# A nanobody against flavodoxin, change by change

The starting design is a 123-residue nanobody that sits mainly on the surface loops of a flavodoxin from Erysipelotrichaceae. All structures and binding effects here are computed predictions, not measurements.

Target sequence: MSILVSYFSTGGVTANAAKKIAAVTGGRIFEIEPEIPYSFKDLDWMDSHSRSTLESKDPNAKVALKKLPNLIGVKTLFVGFPVWWYTCPKIIDTFLASLNLKGIQVIPFCTSGGTPLQTCEKKMKASNPGLDWKPGLRLTASTTLEQIRAWIDSLNLA

Starting design: QVQLQESGGGLVQAGGSLRLSCTTSGLTVERYAVSWFRQAPGEEREFVGAISPIGGSTDYADSVKGRFTISRDNAKNTFYLQMNSLKTEDTAVYYCAAADFESLGMRDSYDYWGQGTQVTVSS

The two are predicted to dock like this:
Amino acid sequence: MSILVSYFSTGGVTANAAKKIAAVTGGRIFEIEPEIPYSFKDLDWMDSHSRSTLESKDPNAKVALKKLPNLIGVKTLFVGFPVWWYTCPKIIDTFLASLNLKGIQVIPFCTSGGTPLQTCEKKMKASNPGLDWKPGLRLTASTTLEQIRAWIDSLNLA
Amino acid sequence: QVQLQESGGGLVQAGGSLRLSCTTSGLTVERYAVSWFRQAPGEEREFVGAISPIGGSTDYADSVKGRFTISRDNAKNTFYLQMNSLKTEDTAVYYCAAADFESLGMRDSYDYWGQGTQVTVSS
């Protein structure tokens, strides 16, 4: 089985979550990178004019991507992100829309201080209909490889 | 290991002022959002306000806007809550909390919490 573990991360928290999933699954890692990186000022969510705030309020926001992954042989795509405004960052929507995911299972994972992934899953599925979504997981710094294994096993992936 | 400790609570008369401190350790202050919460007896914990890790932008609950001010001193790893024009309904245990800056735009998603400091406003 060919597994791609993709993620967007600005500070390494989500990147570490992706590495744990890759360690459990043996999957390849792909970092989802914007063409123009987010600066610290861009990430100031309390500033109504920051790049991240403006993107969150624009339902049509697209974030130009530095590159796209090669999907040859991929059957399962993990997509990881930090929670922004109770959903995925718009770069995730752009990333998914830029790929041909026919025949590929899509599994979300997120990092957050407490927001459950289920809130994000509802909005992601609405913004990205027609994908073969599987149940995701919220990961924290304390999430063990054993917990990740149990989650992956519960999905009955081919 | 991230740790937070609140101080500066106490008894104050209505109309008075009080400044709370949140001293942090084990975090890089430019990478963590810090927020203040409060909890009155028998009530749910309530967001008070937050300060961004960079730029000093602030966000406040409507109930305290204009009366409370959050600031920080990065050299001392300390965050402040200046409370002015205090009312008896401001009586609560006040908590500081910190979250990694990767998660954005949320008032309830915090990884680390202090032990709390009591503020009592008498009439």
């Amino acid at each position: 089985m060919s597994i791609l573990v993709s993620y967007f991360s600005t500070g390494g928290v989500t990147a570490n979550a992706a590495k744990k999933i890759a360690a459990v699954t043996g999957g390849r890692i792909f970092e989802i990178e914007p063409e123009i990186p987010y600066s610290f000022k861009d990430l100031d969510w309390m500033d109504s004019h920051s790049r991240s705030t403006l993107e969150s309020k624009d339902p049509n926001a697209k974030v130009a991507l530095k590159k796209l992954p090669n999907l040859i042989g991929v059957k399962t795509l993990f997509v990881g992100f930090p929670v922004w405004w109770y959903t995925c960052p718009k770069i995730i929507d752009t990333f998914l829309a830029s790929l041909n995911l026919k025949g590929i299972q899509v599994i979300p994972f997120c990092t957050s201080g407490g927001t459950p992934l289920q809130t994000c899953e509802k909005k992601m599925k609405a913004s990205n209909p027609g994908l073969d979504w599987k149940p995701g997981l919220r990961l924290t710094a304390s999430t063990t490889l054993e917990q990740i294994r149990a989650w992956i096993d519960s999905l009955n992936l081919a | 290991q991230v740790q937070l400790q609140e101080s500066g609570g106490g008894l104050v008369q209505a109309g008075g002022s009080l400044r709370l401190s949140c001293t942090t350790s084990g975090l890089t202050v430019e990478r963590y959002a810090v927020s203040w919460f409060r909890q009155a007896p028998g009530e749910e914990r309530e967001f008070v306000g937050a300060i961004s890790p960079i730029g000093g932008s602030t966000d406040y609950a409507d109930s305290v806007k204009g009366r409370f001010t959050i600031s920080r001193d990065n050299a001392k790893n300390t965050f402040y809550l200046q409370m002015n024009s205090l009312k008896t309904e401001d009586t609560a245990v006040y908590y500081c909390a910190a979250a990694d800056f990767e998660s954005l735009g949320m008032r309830d998603s915090y990884d680390y919490w202090g032990q709390g400091t009591q503020v009592t406003v008498s009439s």

Numbering runs sequentially along each chain, without an antibody scheme. The binder's CDR3 supplies most of the interface, reaching target residues Ser9 to Thr14, Pro82 to Tyr86 and Thr111 to Thr115. CDR2 rests against the target's Phe40, Asp44 and Met46, and CDR1 reaches its Gly11. Each candidate is made from, and compared with, the best design so far, called the parent.

## L104A

Is L104A predicted to bind at least as well as the parent? Yes, and it surpasses it, becoming the new parent. In CDR3, alanine gives up leucine's contact with target Leu43 but still nestles against Trp45, Trp84 and Trp85, keeping the backbone hydrogen bonds to Val83 and Trp85. A methyl group may fit more comfortably among these large rings.

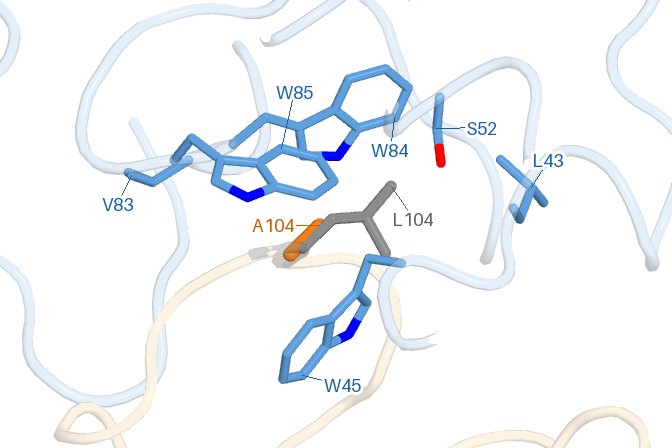
L104A beside target Trp45, Trp84 and Trp85, with the old side chain gray, the new one orange and target residues blue. Throughout, dashed lines are the polar contacts of just the one model drawn; the text counts only contacts that most of the models share.

## S109E

Is the predicted binding of S109E stronger or weaker? Weaker, so the parent stays. This CDR3 serine hydrogen-bonds to the backbone of target Gly113, Gly114 and Thr115. Glutamate lies along all three but bonds only to Thr115, suggesting that a compact hydroxyl suits this loop better.

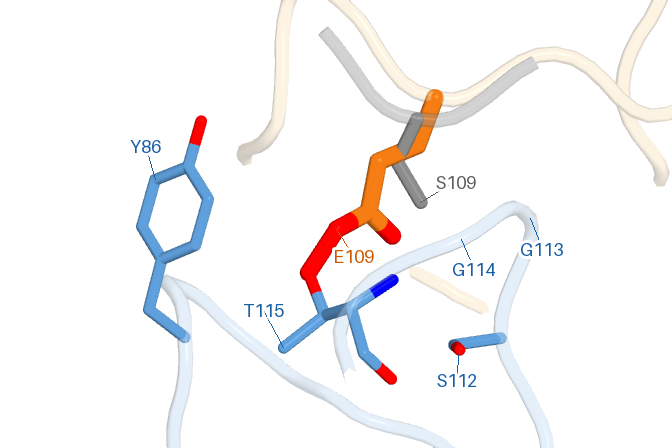
S109E beside target Gly113, Gly114 and Thr115.

## G105S

Is G105S expected to increase affinity? No; a large decrease is expected, and the change is dropped. Gly105 in CDR3 only grazes target Trp45, Trp85 and Tyr86. Serine yields no reliable model of the complex, so contacts cannot explain the loss. The loop may need glycine's backbone freedom.

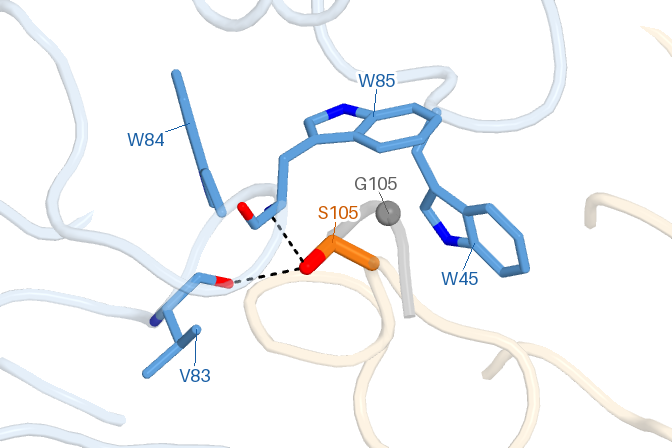
G105S near target Trp45, Val83, Trp84 and Trp85.

## D111N

Does D111N bind more tightly than the parent in the prediction? No, far less tightly, so aspartate stays. Asp111 in CDR3 forms a salt bridge with target Arg138 and rests on Gly113. Neutral asparagine merely brushes Ser112 and Gly113, and losing the charge pair probably contributes.

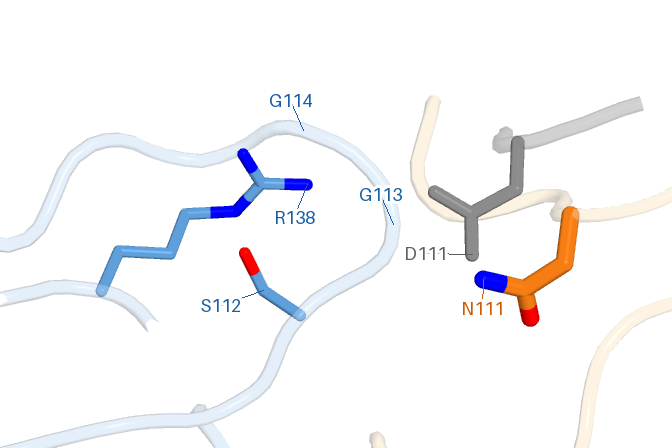
D111N with target Ser112, Gly113 and Arg138.

## S103T

Does S103T at least match the parent's predicted binding? No, it falls far short and is discarded. Ser103 in CDR3 hydrogen-bonds to the backbone of target Thr111 and, through its own backbone, to Trp45. The threonine candidate cannot be placed with confidence. Branching next to the backbone might disturb the loop, though no contacts confirm this.

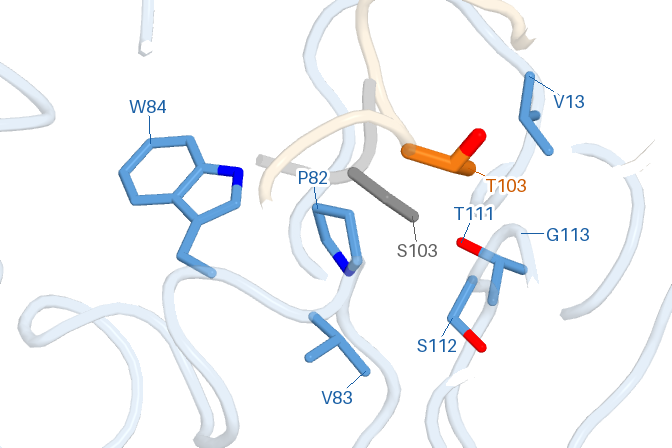
S103T among target Val13, Pro82, Trp84 and Thr111.

## S103Y

Stronger or weaker: which describes the modelled binding of S103Y? Stronger, and the change is carried forward. Tyrosine loses serine's hydrogen bond to target Thr111 but lies against Val13, Thr111, Ser112 and Gly113, while the backbone bond to Trp45 survives. The ring seems to fill space that serine leaves empty.

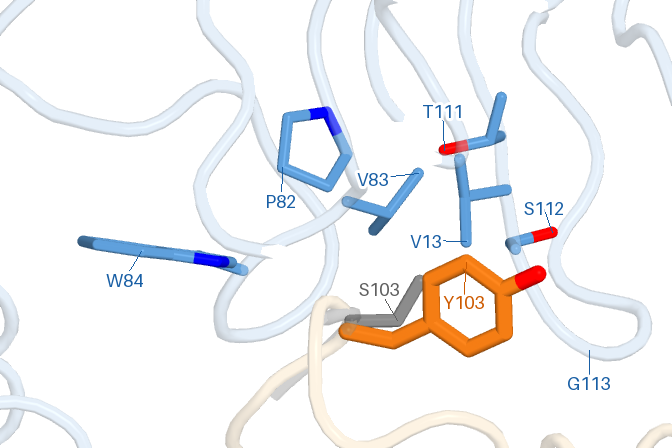
S103Y among target Val13, Thr111, Ser112 and Gly113.

## S52E and D111N

Are S52E and D111N together expected to raise affinity? No; a large drop is expected, and neither is kept. In CDR2, Ser52 hydrogen-bonds to target Asp44 and touches Met46, whereas glutamate meets Phe40 in a shifted pose, perhaps repelled by Asp44. Binder position 111 makes little contact before or after, as this parent already lacks the salt bridge. The two effects cannot be separated.

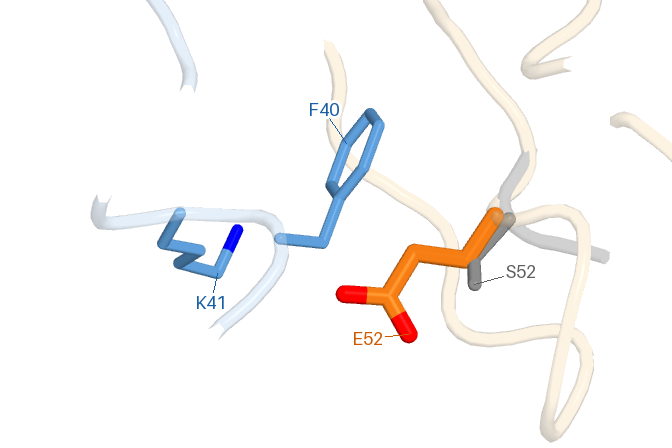
S52E near target Phe40 and Lys41, with the old binder laid onto the new pose.

## S109E alongside Tyr103

With Tyr103 in the binder, is S109E predicted to tighten binding? No, it loosens it again, so serine stays. Glutamate now bonds to target Gly114 as well as Thr115, but still loses the hydrogen bond to Gly113. As before, binder Met106 and Asp108 lose packing against target Thr115 and Tyr86, so the longer side chain may unsettle its neighbours.

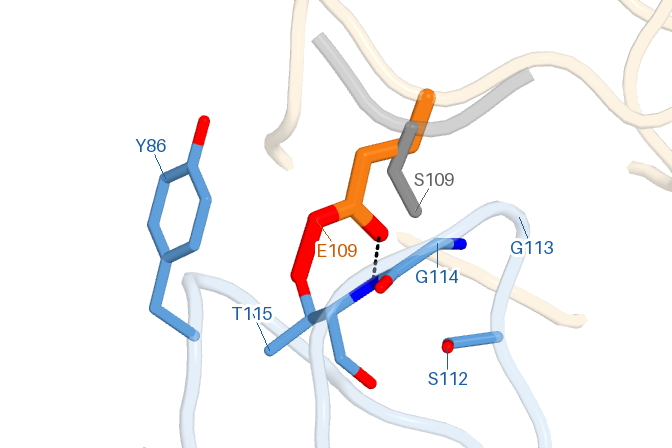
S109E with target Tyr86 and Ser112 to Thr115.

## D108G

Is D108G computed to be at least as good as the parent? No, it falls short and is set aside. Asp108 in CDR3 both hydrogen-bonds to and leans on target Tyr86, while glycine offers only a backbone bond. Binder Met106 also loses target Val83 and Tyr86, suggesting that aspartate helps seat this stretch.

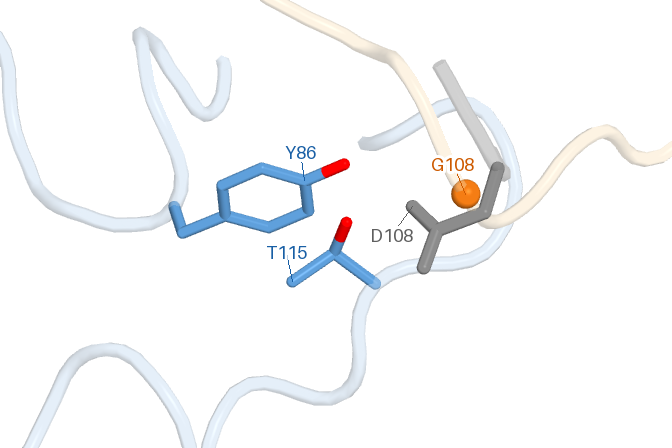
D108G beside target Tyr86 and Thr115.

## S57N

Does S57N make predicted binding stronger or weaker? Neither; it is about equal, and the parent stays. Asparagine preserves this CDR2 position's hydrogen bond to target Asp44 and moves its packing from Met46 to Asp44, apparently an even trade.

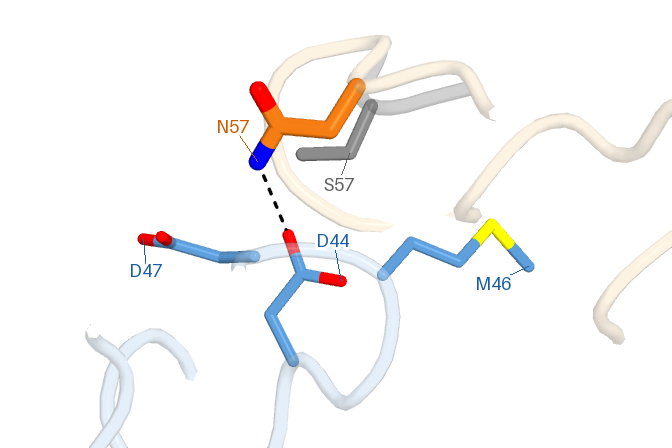
S57N beside target Asp44, Met46 and Asp47.

## I54V and Y110Q

Should we expect I54V with Y110Q to increase affinity? Yes, an increase is expected, and both are carried forward. In CDR2, valine keeps isoleucine's contacts with target Phe40 and Asp44 and exchanges Leu43 for Lys41. Binder Phe101 picks up the Leu43 contact. In CDR3, glutamine retains tyrosine's backbone hydrogen bond to target Gly113. Better local fit is plausible, but neither change can be credited alone.

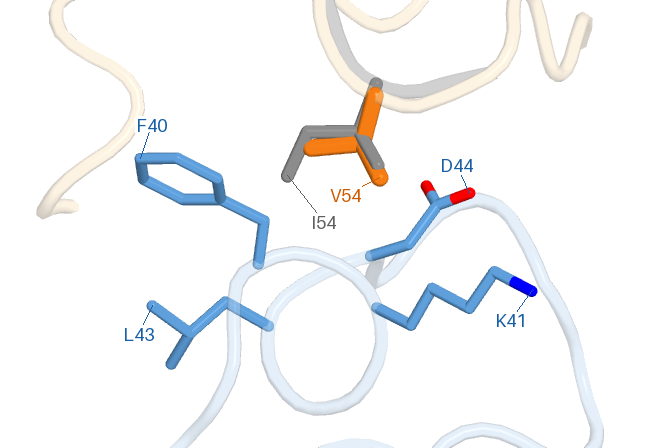
I54V against target Phe40, Lys41, Leu43 and Asp44.

## S57T and D100L

Does the candidate with S57T and D100L bind more tightly in the model? No, less tightly, so both are dropped. Threonine keeps the CDR2 hydrogen bond to target Asp44 and adds contact with Met46. Leucine in CDR3 touches target Val13, as aspartate does. These contacts neither explain the loss nor show which change causes it.

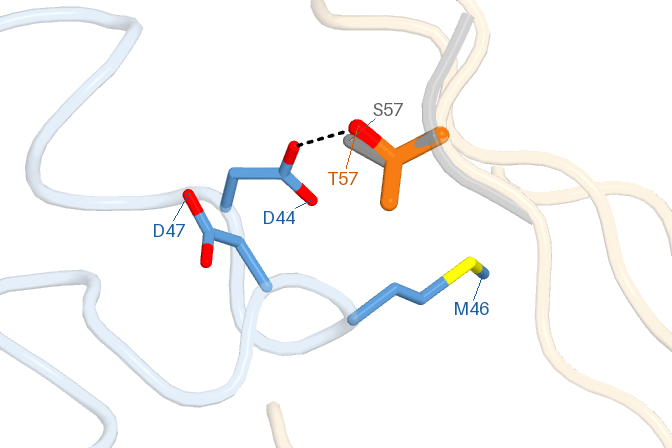
S57T beside target Asp44, Met46 and Asp47.

## E102Y

Does E102Y meet the bar set by the parent? No, its predicted binding falls far short, and glutamate stays. Glu102 in CDR3 hydrogen-bonds to target Ser9 and Thr14 and to the backbone from Gly11 through Thr14. This is flavodoxin's usual phosphate-binding loop, whose backbone NH groups suit a negative charge. Tyrosine touches target Thr10, Gly11 and Leu43 and keeps a backbone bond to Trp84, but loses the whole side-chain network, the likely cause.

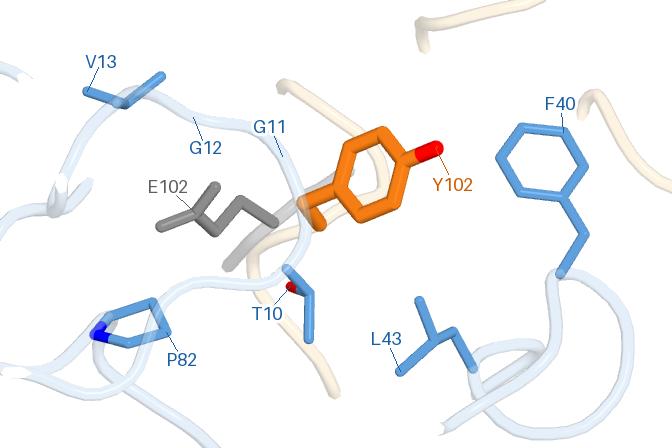
E102Y with target Thr10 to Val13, Leu43 and Pro82.

## R107D

Is computed binding stronger or weaker with R107D? Much weaker, so arginine stays. Arg107 in CDR3 only skims target Tyr86. Aspartate gains a hydrogen bond to it, yet binder Met106 loses target Val83 and Tyr86. A negative charge beside the binder's Asp108 may distort the loop.

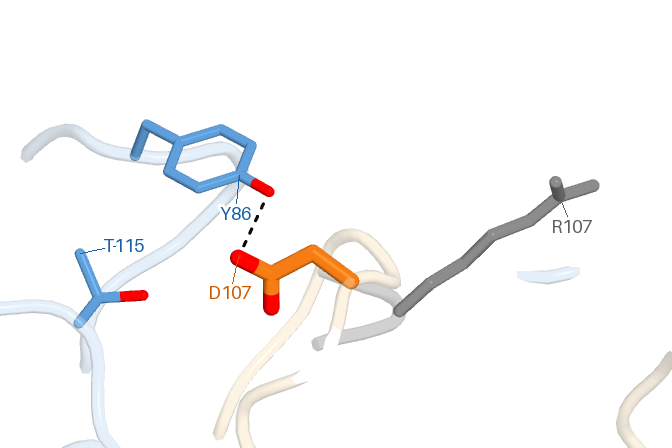
R107D near target Tyr86 and Thr115.

## F101T

Is F101T expected to improve affinity? No; little difference is expected, and the parent stays. Phe101 in CDR3 lies against target Leu43, Asp44 and Trp45, while threonine makes no lasting contact. The ring's packing apparently contributes little, or is compensated elsewhere.

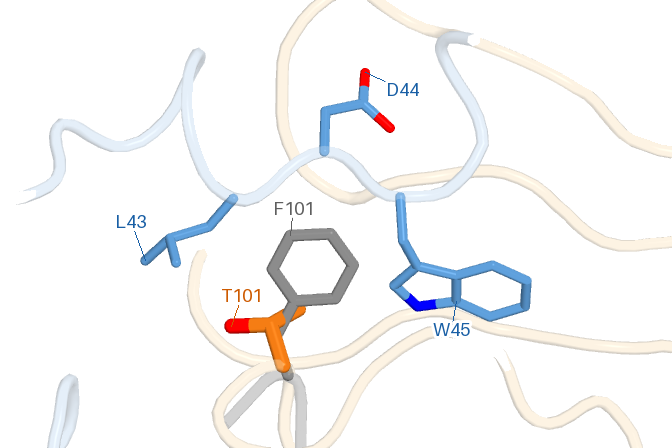
F101T near target Leu43, Asp44 and Trp45.

## R31K and I51V

With R31K and I51V, is the nanobody predicted to bind more tightly? No, about as tightly, and neither is adopted. Position 31 in CDR1 only brushes target Gly11, and position 51 in CDR2 only brushes target Met46, before and after. Conservative changes at the rim plausibly matter little.

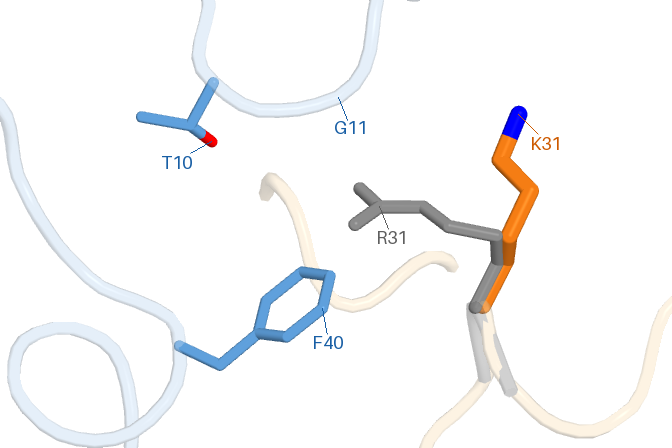
R31K near target Thr10, Gly11 and Phe40.

## G105Y

Does G105Y hold its own against the parent in predicted binding? No, it falls short, so glycine stays. Tyrosine turns glancing contacts with target Trp45, Trp85 and Tyr86 into close packing, but binder Tyr103 and Gln110 lose their backbone hydrogen bonds to target Trp45 and Gly113. Since serine also loses here, loop shape probably matters more than added contact.

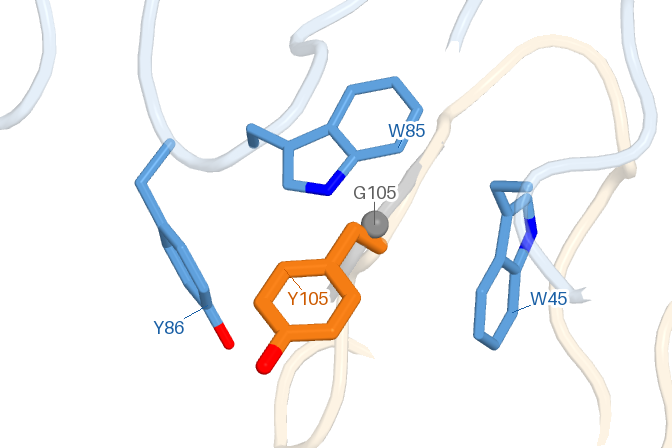
G105Y against target Trp45, Trp85 and Tyr86.

## The resulting design

The best design carries I54V, S103Y, L104A and Y110Q. It is predicted to bind far better than the starting design, with a confidently modelled interface.

Final sequence: QVQLQESGGGLVQAGGSLRLSCTTSGLTVERYAVSWFRQAPGEEREFVGAISPVGGSTDYADSVKGRFTISRDNAKNTFYLQMNSLKTEDTAVYYCAAADFEYAGMRDSQDYWGQGTQVTVSS

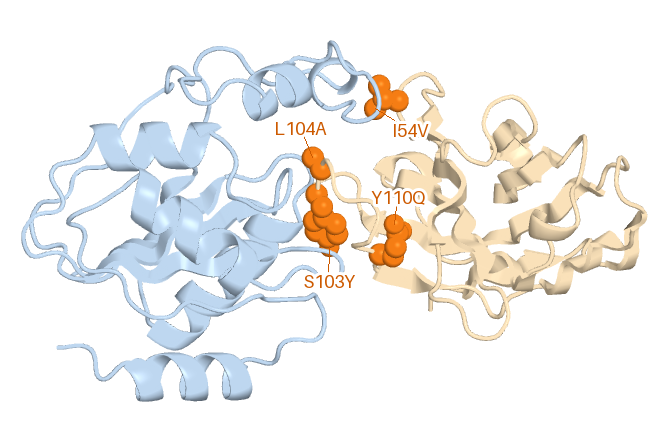
The final complex, with the target pale blue, the binder pale orange and the side chains that differ from the start as orange spheres.

## What this target wants from a binder

The predictions favor an interface carried by CDR3. They call for a carboxylate at binder position 102, facing the target's Ser9 to Thr14 loop, followed by an aromatic ring at 103, a small side chain at 104 among the target's tryptophans, and glycine at 105. Binder Met106 and Asp108 cover target Tyr86, with Arg107 preferred between them, and a small hydroxyl at 109 suits the target's Gly113 loop. In CDR2, small polar residues at 52 and 57 bond to target Asp44. Valine at binder position 54 is favored together with glutamine at 110, while positions 31, 51 and 101 tolerate the changes tried.

The predictions argue against tyrosine at binder position 102, threonine at 103, a side chain at 105, acidic residues at 107 or 109, and glycine at 108. Asparagine at 111 also fares poorly, as does the pair S57T and D100L. Glutamate at 52 is suspect, although it is never tested alone.